# Edits to a nanobody directed at bacterial thioredoxin

Target, bacterial thioredoxin: MSNTVKVTDDTFKAEVLESDVPVIVDFWATWCGPCLQIAPILEELAGEYAGKVKIAKLDSDENPAITAAYGVVSIPTLNFYSGGELVKSIVGGRPKRILVEEIDALLS

Starting nanobody, numbered sequentially along the chain: QVQLQESGGGLVQPGGSLRLSCAASGSDEKILAMGWYRQAPGKQREQVATIKSDGTTKYADSVKGRFTISRDNAKNTVYLQMNSLKPEDTAVYYCNAYINATAIYVRASWGQGTQVTVSS

This is the structural model for those sequences.
């Protein structure tokens, strides 16, 4: 089973903004090659940081309200939320070691 | 840089039909996906229909059986045939398109929208 959490326009508040741990939201789409390339990295990180960070996936085609609310026009975009607020945004895929650095910074 | 131009909106009675068009221009790059979205006053934007470059389509449940998305790849144009229109279909309809922008991301372009009003 996937280590990442599916979120939608309807579940975003509860799953992301009201989360007890920081949340990284991956804005993606099924036809987006770069999105698909980072998906296995996100699964690894979700397992490695279980209990410390939640990694959520939001399909941008199916969930235009949240996508528009955060101004996401390029995908993949990784938005980092802590305490109910957006604290960092990364546009485009990155190697795993860069994402590890960003997660560790978020948790420090 | 892709520019999108919607057309075909207007006022129509319940049960009527409209055909929306969205023409993409300003780039020879392959469009990966195109779609129609709508936003009614006081409501959030919602997906209506999408079509990928391979012809795969997806529809919101509320429009299945009434709306058909189609694409003319030679003209970089997407269409939305809207049949059996209801007052709840009243909204501004937006077209979007995703173009491969770099090896690490793709970027959306959005049209300015076209008004559809279903009213007696």
């Amino acid at each position: 089973m996937s280590n990442t959490v599916k979120v939608t326009d309807d579940t975003f508040k509860a799953e992301v903004l009201e989360s007890d741990v920081p949340v990284i939201v991956d804005f993606w789409a099924t036809w987006c090659g770069p999105c698909l390339q980072i998906a296995p990295i996100l699964e690894e990180l979700a397992g490695e940081y279980a209990g410390k960070v939640k990694i959520a996936k939001l399909d941008s085609d199916e969930n235009p309200a949240i996508t528009a609310a955060y101004g996401v026009v390029s995908i993949p975009t990784l938005n980092f939320y802590s305490g109910g607020e957006l604290v960092k945004s990364i546009v485009g895929g990155r190697p795993k070691r860069i994402l590890v650095e960003e997660i560790d910074a978020l948790l420090s | 840089q892709v520019q999108l131009q919607e057309s075909g909106g207007g006022l129509v009675q319940p049960g009527g039909s409209l055909r929306l068009s969205c023409a993409a221009s300003g780039s020879d790059e392959k469009i990966l996906a195109m779609g129609w979205y709508r936003q009614a006053p006081g409501k959030q934007r919602e997906q209506v229909a999408t079509i990928k470059s391979d012809g795969t389509t997806k529809y919101a449940d509320s429009v299945k059986g009434r709306f058909t998305i189609s694409r003319d790849n030679a003209k970089n144009t997407v269409y939305l045939q809207m049949n059996s229109l209801k007052p709840e279909d009243t909204a501004v309809y937006y077209c979007n398109a995703y173009i491969n922008a770099t090896a690490i991301y793709v970027r959306a372009s959005w049209g300015q929208g076209t008004q559809v009003t279903v009213s007696s």

All structures and binding effects described here were computed predictions, not measurements.

## Trial 1: I104V

Swapping in I104V was predicted to leave the nanobody binding as well as the starting design, which remained the reference. In CDR3, I104 had rested against target G92 and formed a main-chain hydrogen bond with target G93. The shorter valine lost the packing but kept the bond, suggesting that the backbone mattered more here than the side chain.

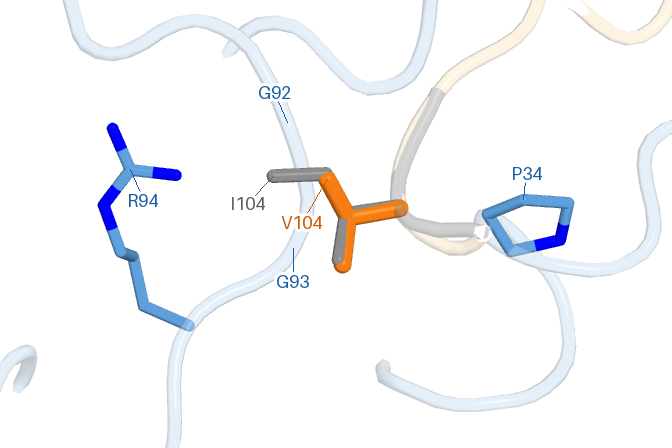
I104V, with the old side chain in gray, the new one in orange and target P34, G92, G93 and R94 in blue. Dashes in these pictures mark polar contacts in a single prediction; the text goes by what most predictions agree on, which may be fewer bonds.

## Trial 2: Y105H and V106L

Together, Y105H and V106L were a predicted loss for binding and were discarded. Histidine kept the tyrosine's contacts with target S74 and V91 but not G92. Leucine retained the main-chain bond to target I75 but stopped packing against that residue, and binder L32 lost contact with target W31. Either CDR3 edit could have been responsible for the decline.

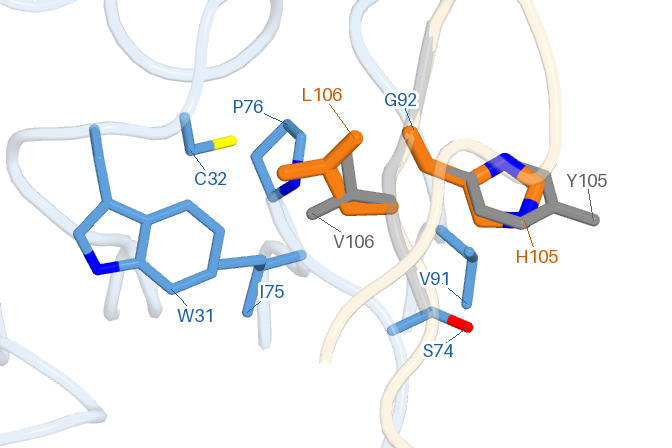
Y105H and V106L beside target W31, C32, S74, I75, V91 and G92.

## Trial 3: Y98W

Y98W improved predicted binding, and the variant became the reference. Like the tyrosine, this CDR3 tryptophan lay against target W31 and I75, but it also formed a hydrogen bond with target D61. The larger indole probably suited the site by covering hydrophobic surface while offering its NH to a neighboring acidic residue.

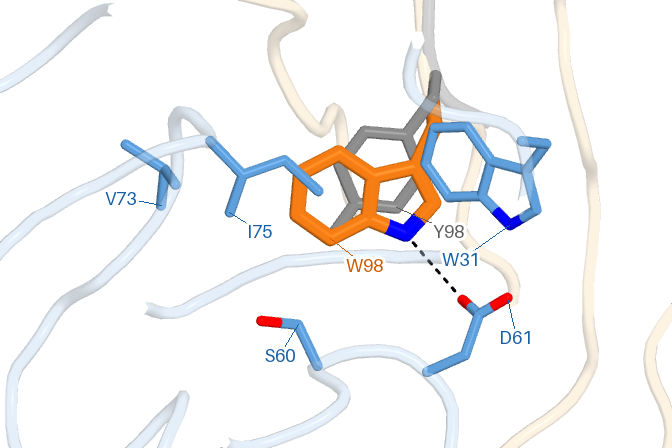
Y98W among target W31, S60, D61, V73 and I75.

## Trial 4: W98L

W98L gave a far worse binder in the prediction, so tryptophan was retained. W98 had engaged target W31, I75 and D61, whereas the leucine variant could not be placed reliably on the target. No new contacts could therefore be assigned, although the loss of a broad aromatic face was a plausible cause.

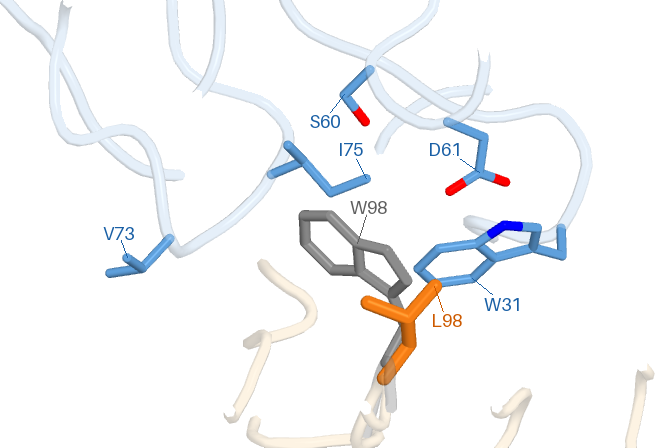
W98L with target W31, S60, D61, V73 and I75.

## Trial 5: L32I and R107G

The computed consequence of L32I with R107G was weakened binding, and neither was kept. CDR1 position 32 still contacted target W31, and CDR3 position 107 only grazed target V73 and S74 before and after. Binder V106, however, lost its packing against target I75. Glycine may have loosened the loop, but its effect was not separated from that of L32I.

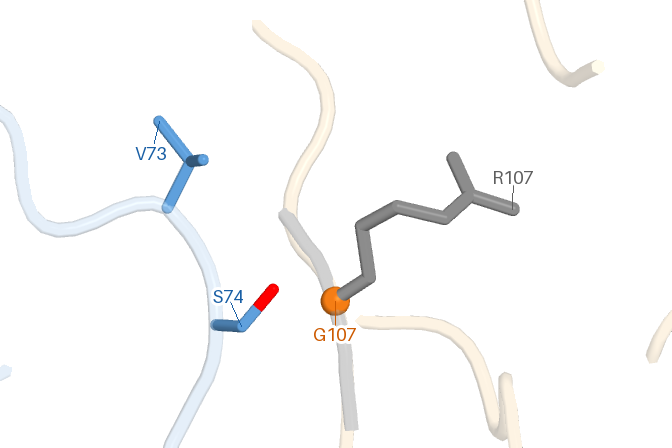
R107G beside target V73 and S74.

## Trial 6: V106S

The V106S variant, set against the reference, was predicted to be a weaker binder and was dropped. Serine preserved the contact with target W31 and the main-chain bond to I75, but lost valine's packing against C32 and I75. New contacts from binder W98 to target V73 and S74 did not make up the difference. A small polar side chain appeared poorly matched to this hydrophobic patch.

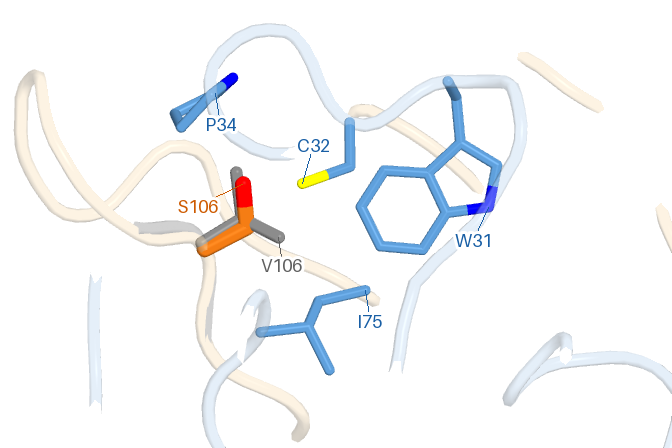
V106S among target W31, C32, P34 and I75.

## Trial 7: I104H

Introducing I104H left an equally good binder in the model, and the reference was unchanged. Histidine, like valine earlier, gave up the packing against target G92 while maintaining the backbone hydrogen bond to G93. Tolerance of a polar ring supported the view that this side chain contributed little.

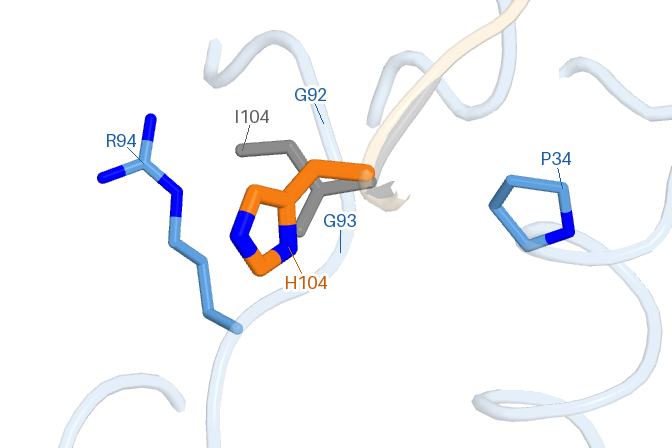
I104H near target P34, G92, G93 and R94.

## Trial 8: R107N and A108M

R107N with A108M was a gain for predicted binding, and both CDR3 edits entered the reference. Asparagine formed a hydrogen bond with target S74, which the arginine had only brushed. Methionine kept alanine's packing and main-chain bond with target V73, and binder framework residue W110 gained contact with target P64. The added contacts may have helped, but neither edit was tested alone.

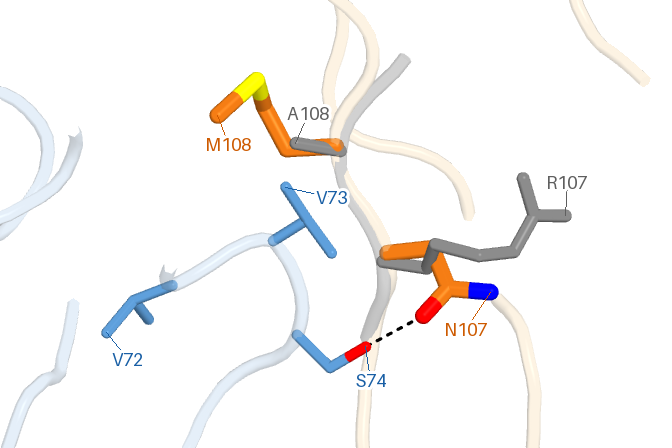
R107N and A108M alongside target V72, V73 and S74.

## Trial 9: A33L

A33L had no appreciable effect on modelled binding and was not adopted. The CDR1 alanine had touched target W31, and leucine reached D61 as well. At the same time, binder Y37 and W98 each lost a hydrogen bond to target D61. Extra packing may have been offset by the disturbance of polar contacts around the carboxylate.

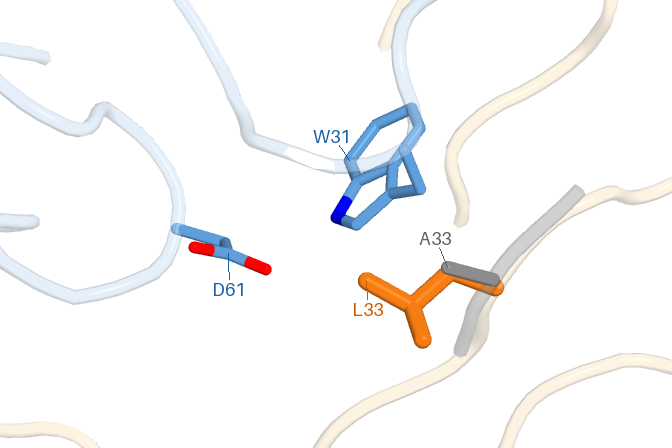
A33L next to target W31 and D61.

## Trial 10: I99W and Y105I

I99W and Y105I gave a better predicted binder, which became the reference. CDR3 position 99 had no persistent target contact with either side chain. I105 kept the tyrosine's contacts with target V91 and G92 but not S74. Binder V106 gained packing against target P34, while W98 lost its bond to target D61 and I104 its contact with target G92. These mixed changes did not clearly explain the improvement or assign it to one edit.

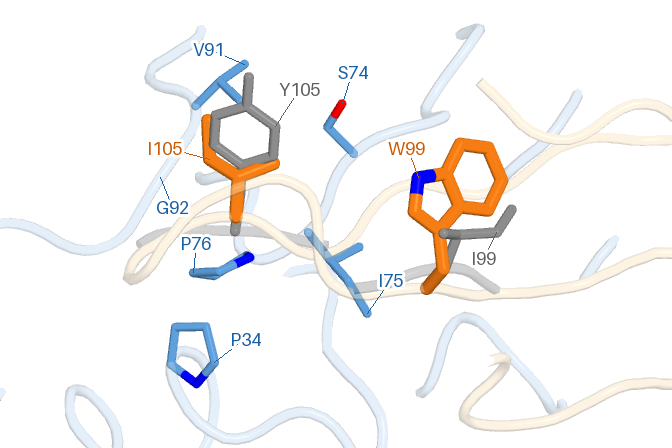
I99W and Y105I with target P34, S74, V91 and G92.

## Trial 11: I104Y and N107R

The predicted consequence of I104Y with N107R was preserved binding, and the reference stood. Tyrosine maintained the main-chain bond to target G93, arginine took over asparagine's hydrogen bond to target S74, and binder I105 gained contact with that serine. Long and short polar side chains both seemed able to serve at position 107.

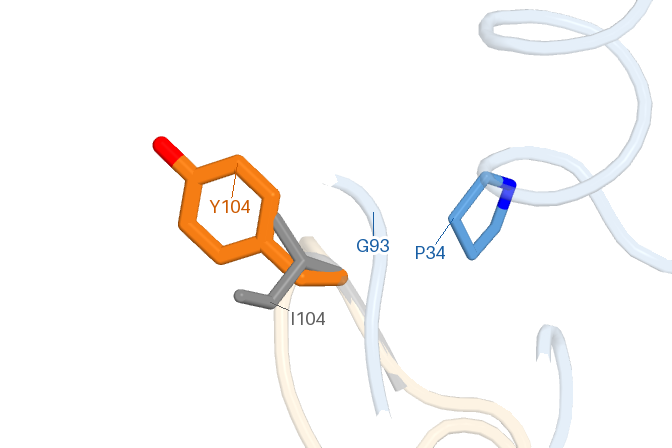
I104Y near target P34 and G93.

## Trial 12: I104Y

Compared with the reference, the variant carrying only I104Y was computed to be an equivalent binder and was not kept. The backbone bond to target G93 persisted, and the ring added no contact. Read with the previous trial, this implied that N107R was also roughly neutral in this background.

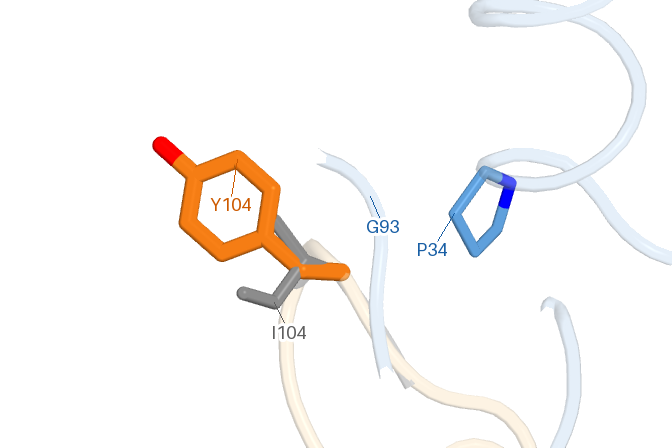
I104Y with target P34 and G93.

## Trial 13: K30S and I104Y

Swapping in K30S and I104Y was predicted to leave binding about as strong as before, and neither was carried forward. CDR1 position 30 made no lasting contact with the target as lysine or serine, so its charge appeared dispensable. Position 104 again bonded to target G93 through its backbone.

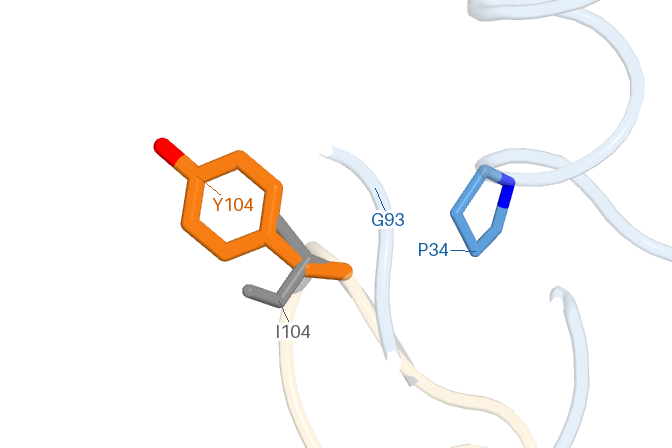
I104Y beside target P34 and G93.

## Trial 14: A103P and N107R

A103P with N107R was binding-neutral in the prediction, leaving the reference in place. Proline, like alanine, only skimmed target P34 from CDR3, and arginine preserved the hydrogen bond to target S74. Binder I105 exchanged a contact with target G92 for one with S74, apparently at little net cost.

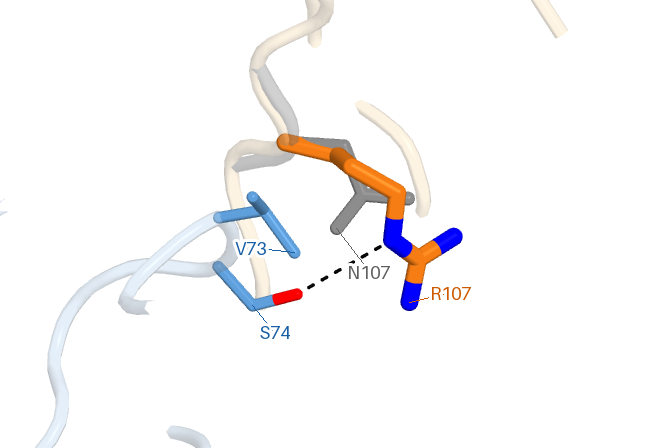
N107R beside target V73 and S74.

## Trial 15: W98E and I104Y

W98E with I104Y greatly weakened predicted binding, and the pair was rejected. Glutamate touched and hydrogen-bonded to target W31, but lost tryptophan's packing against S60 and I75 and brought a negative charge close to D61. Binder Q47 lost its bond to the target D61 backbone, although M108 gained contact with target V72. Because I104Y kept its backbone bond and had been neutral alone, W98E was the likely cause, probably through lost packing and charge repulsion.

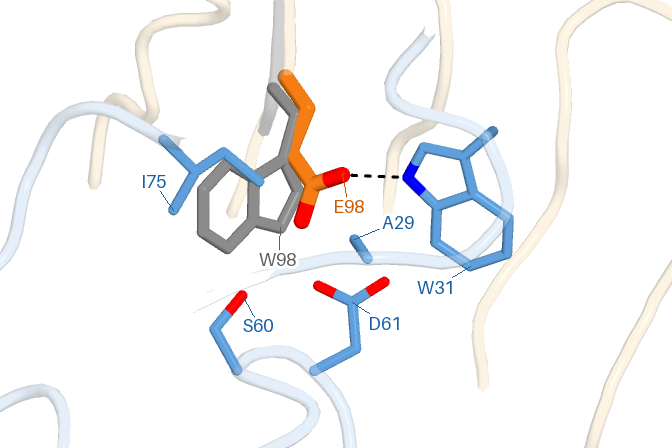
W98E among target A29, W31, S60, D61 and I75.

## Trial 16: A103P and I104Y

A103P and I104Y produced essentially no change in computed binding, and the reference was retained. Position 103 stayed in marginal contact with target P34, and position 104 kept its main-chain bond to target G93. This part of CDR3 seemed to accommodate both a more rigid backbone and a bulkier side chain.

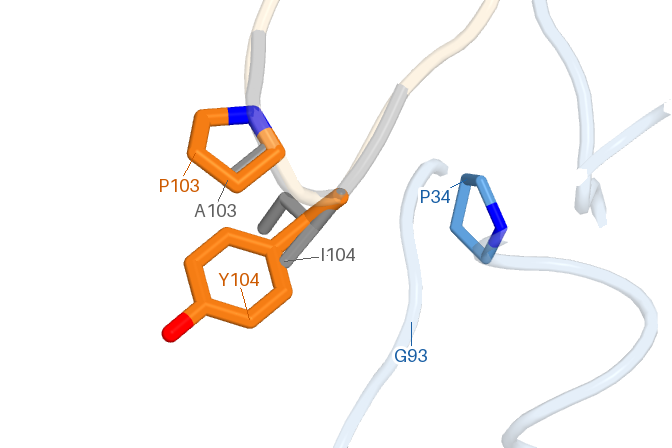
A103P and I104Y near target P34 and G93.

## Trial 17: A33D and N107H

The modelled consequence of A33D with N107H was weakened binding, and both were discarded. Aspartate still contacted target W31 but placed its carboxylate near that of target D61. Histidine kept the hydrogen bond to target S74 and added packing there, while binder W98 regained its bond to target D61. Repulsion at position 33 was the more plausible explanation, although the edits were not separated.

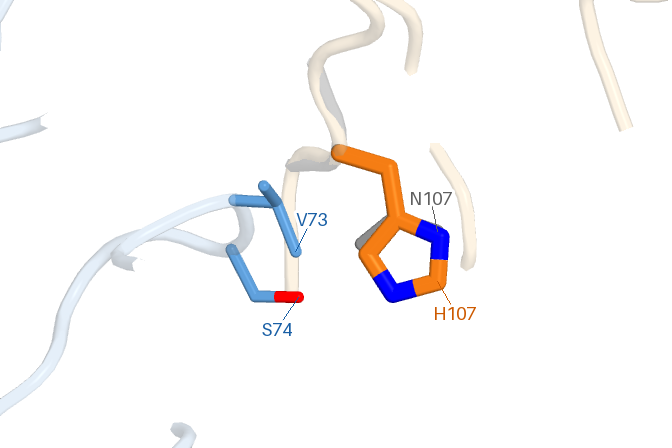
N107H beside target V73 and S74.

## Final design: Y98W, I99W, Y105I, R107N and A108M

The best design was the reference established in trial 10. It was predicted to bind far better than the starting nanobody, and its interface was modelled with confidence.

Final sequence: QVQLQESGGGLVQPGGSLRLSCAASGSDEKILAMGWYRQAPGKQREQVATIKSDGTTKYADSVKGRFTISRDNAKNTVYLQMNSLKPEDTAVYYCNAWWNATAIIVNMSWGQGTQVTVSS

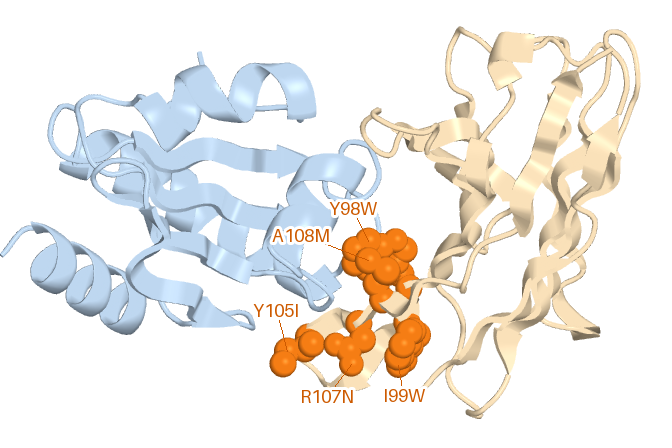
The final complex, with the target in pale blue, the binder in pale orange and the side chains that differ from the start as orange spheres.

## What the predictions favored

The predictions favored hydrophobic coverage of target W31 and I75 by CDR3. Binder position 98 did best with a large aromatic: tryptophan surpassed tyrosine, whereas variants with leucine or glutamate fared far worse. Its hydrogen bond to target D61 appeared optional, since the final design lacked it. Position 106 favored valine, which finally packed against target C32, P34 and I75. Serine there weakened predicted binding, as did leucine paired with Y105H.

Main-chain hydrogen bonds joined binder positions 104, 106 and 108 to target G93, I75 and V73, respectively. Position 104 accepted varied side chains, and position 107 accepted asparagine or arginine as a partner for target S74. I105, lying against target V91 and G92, was favored together with W99, and M108 together with N107, but their individual contributions remained unresolved.

Outside CDR3, binder L32, A33 and K52 also contacted target W31. Binder Y37 and Q47 hydrogen-bonded to target D61, and K58 formed a salt bridge with target E62, while framework side chains covered target P64 and A65. The predictions favored designs that kept this arrangement and avoided acidic residues at positions 33 and 98, near target D61, and more tentatively glycine at position 107.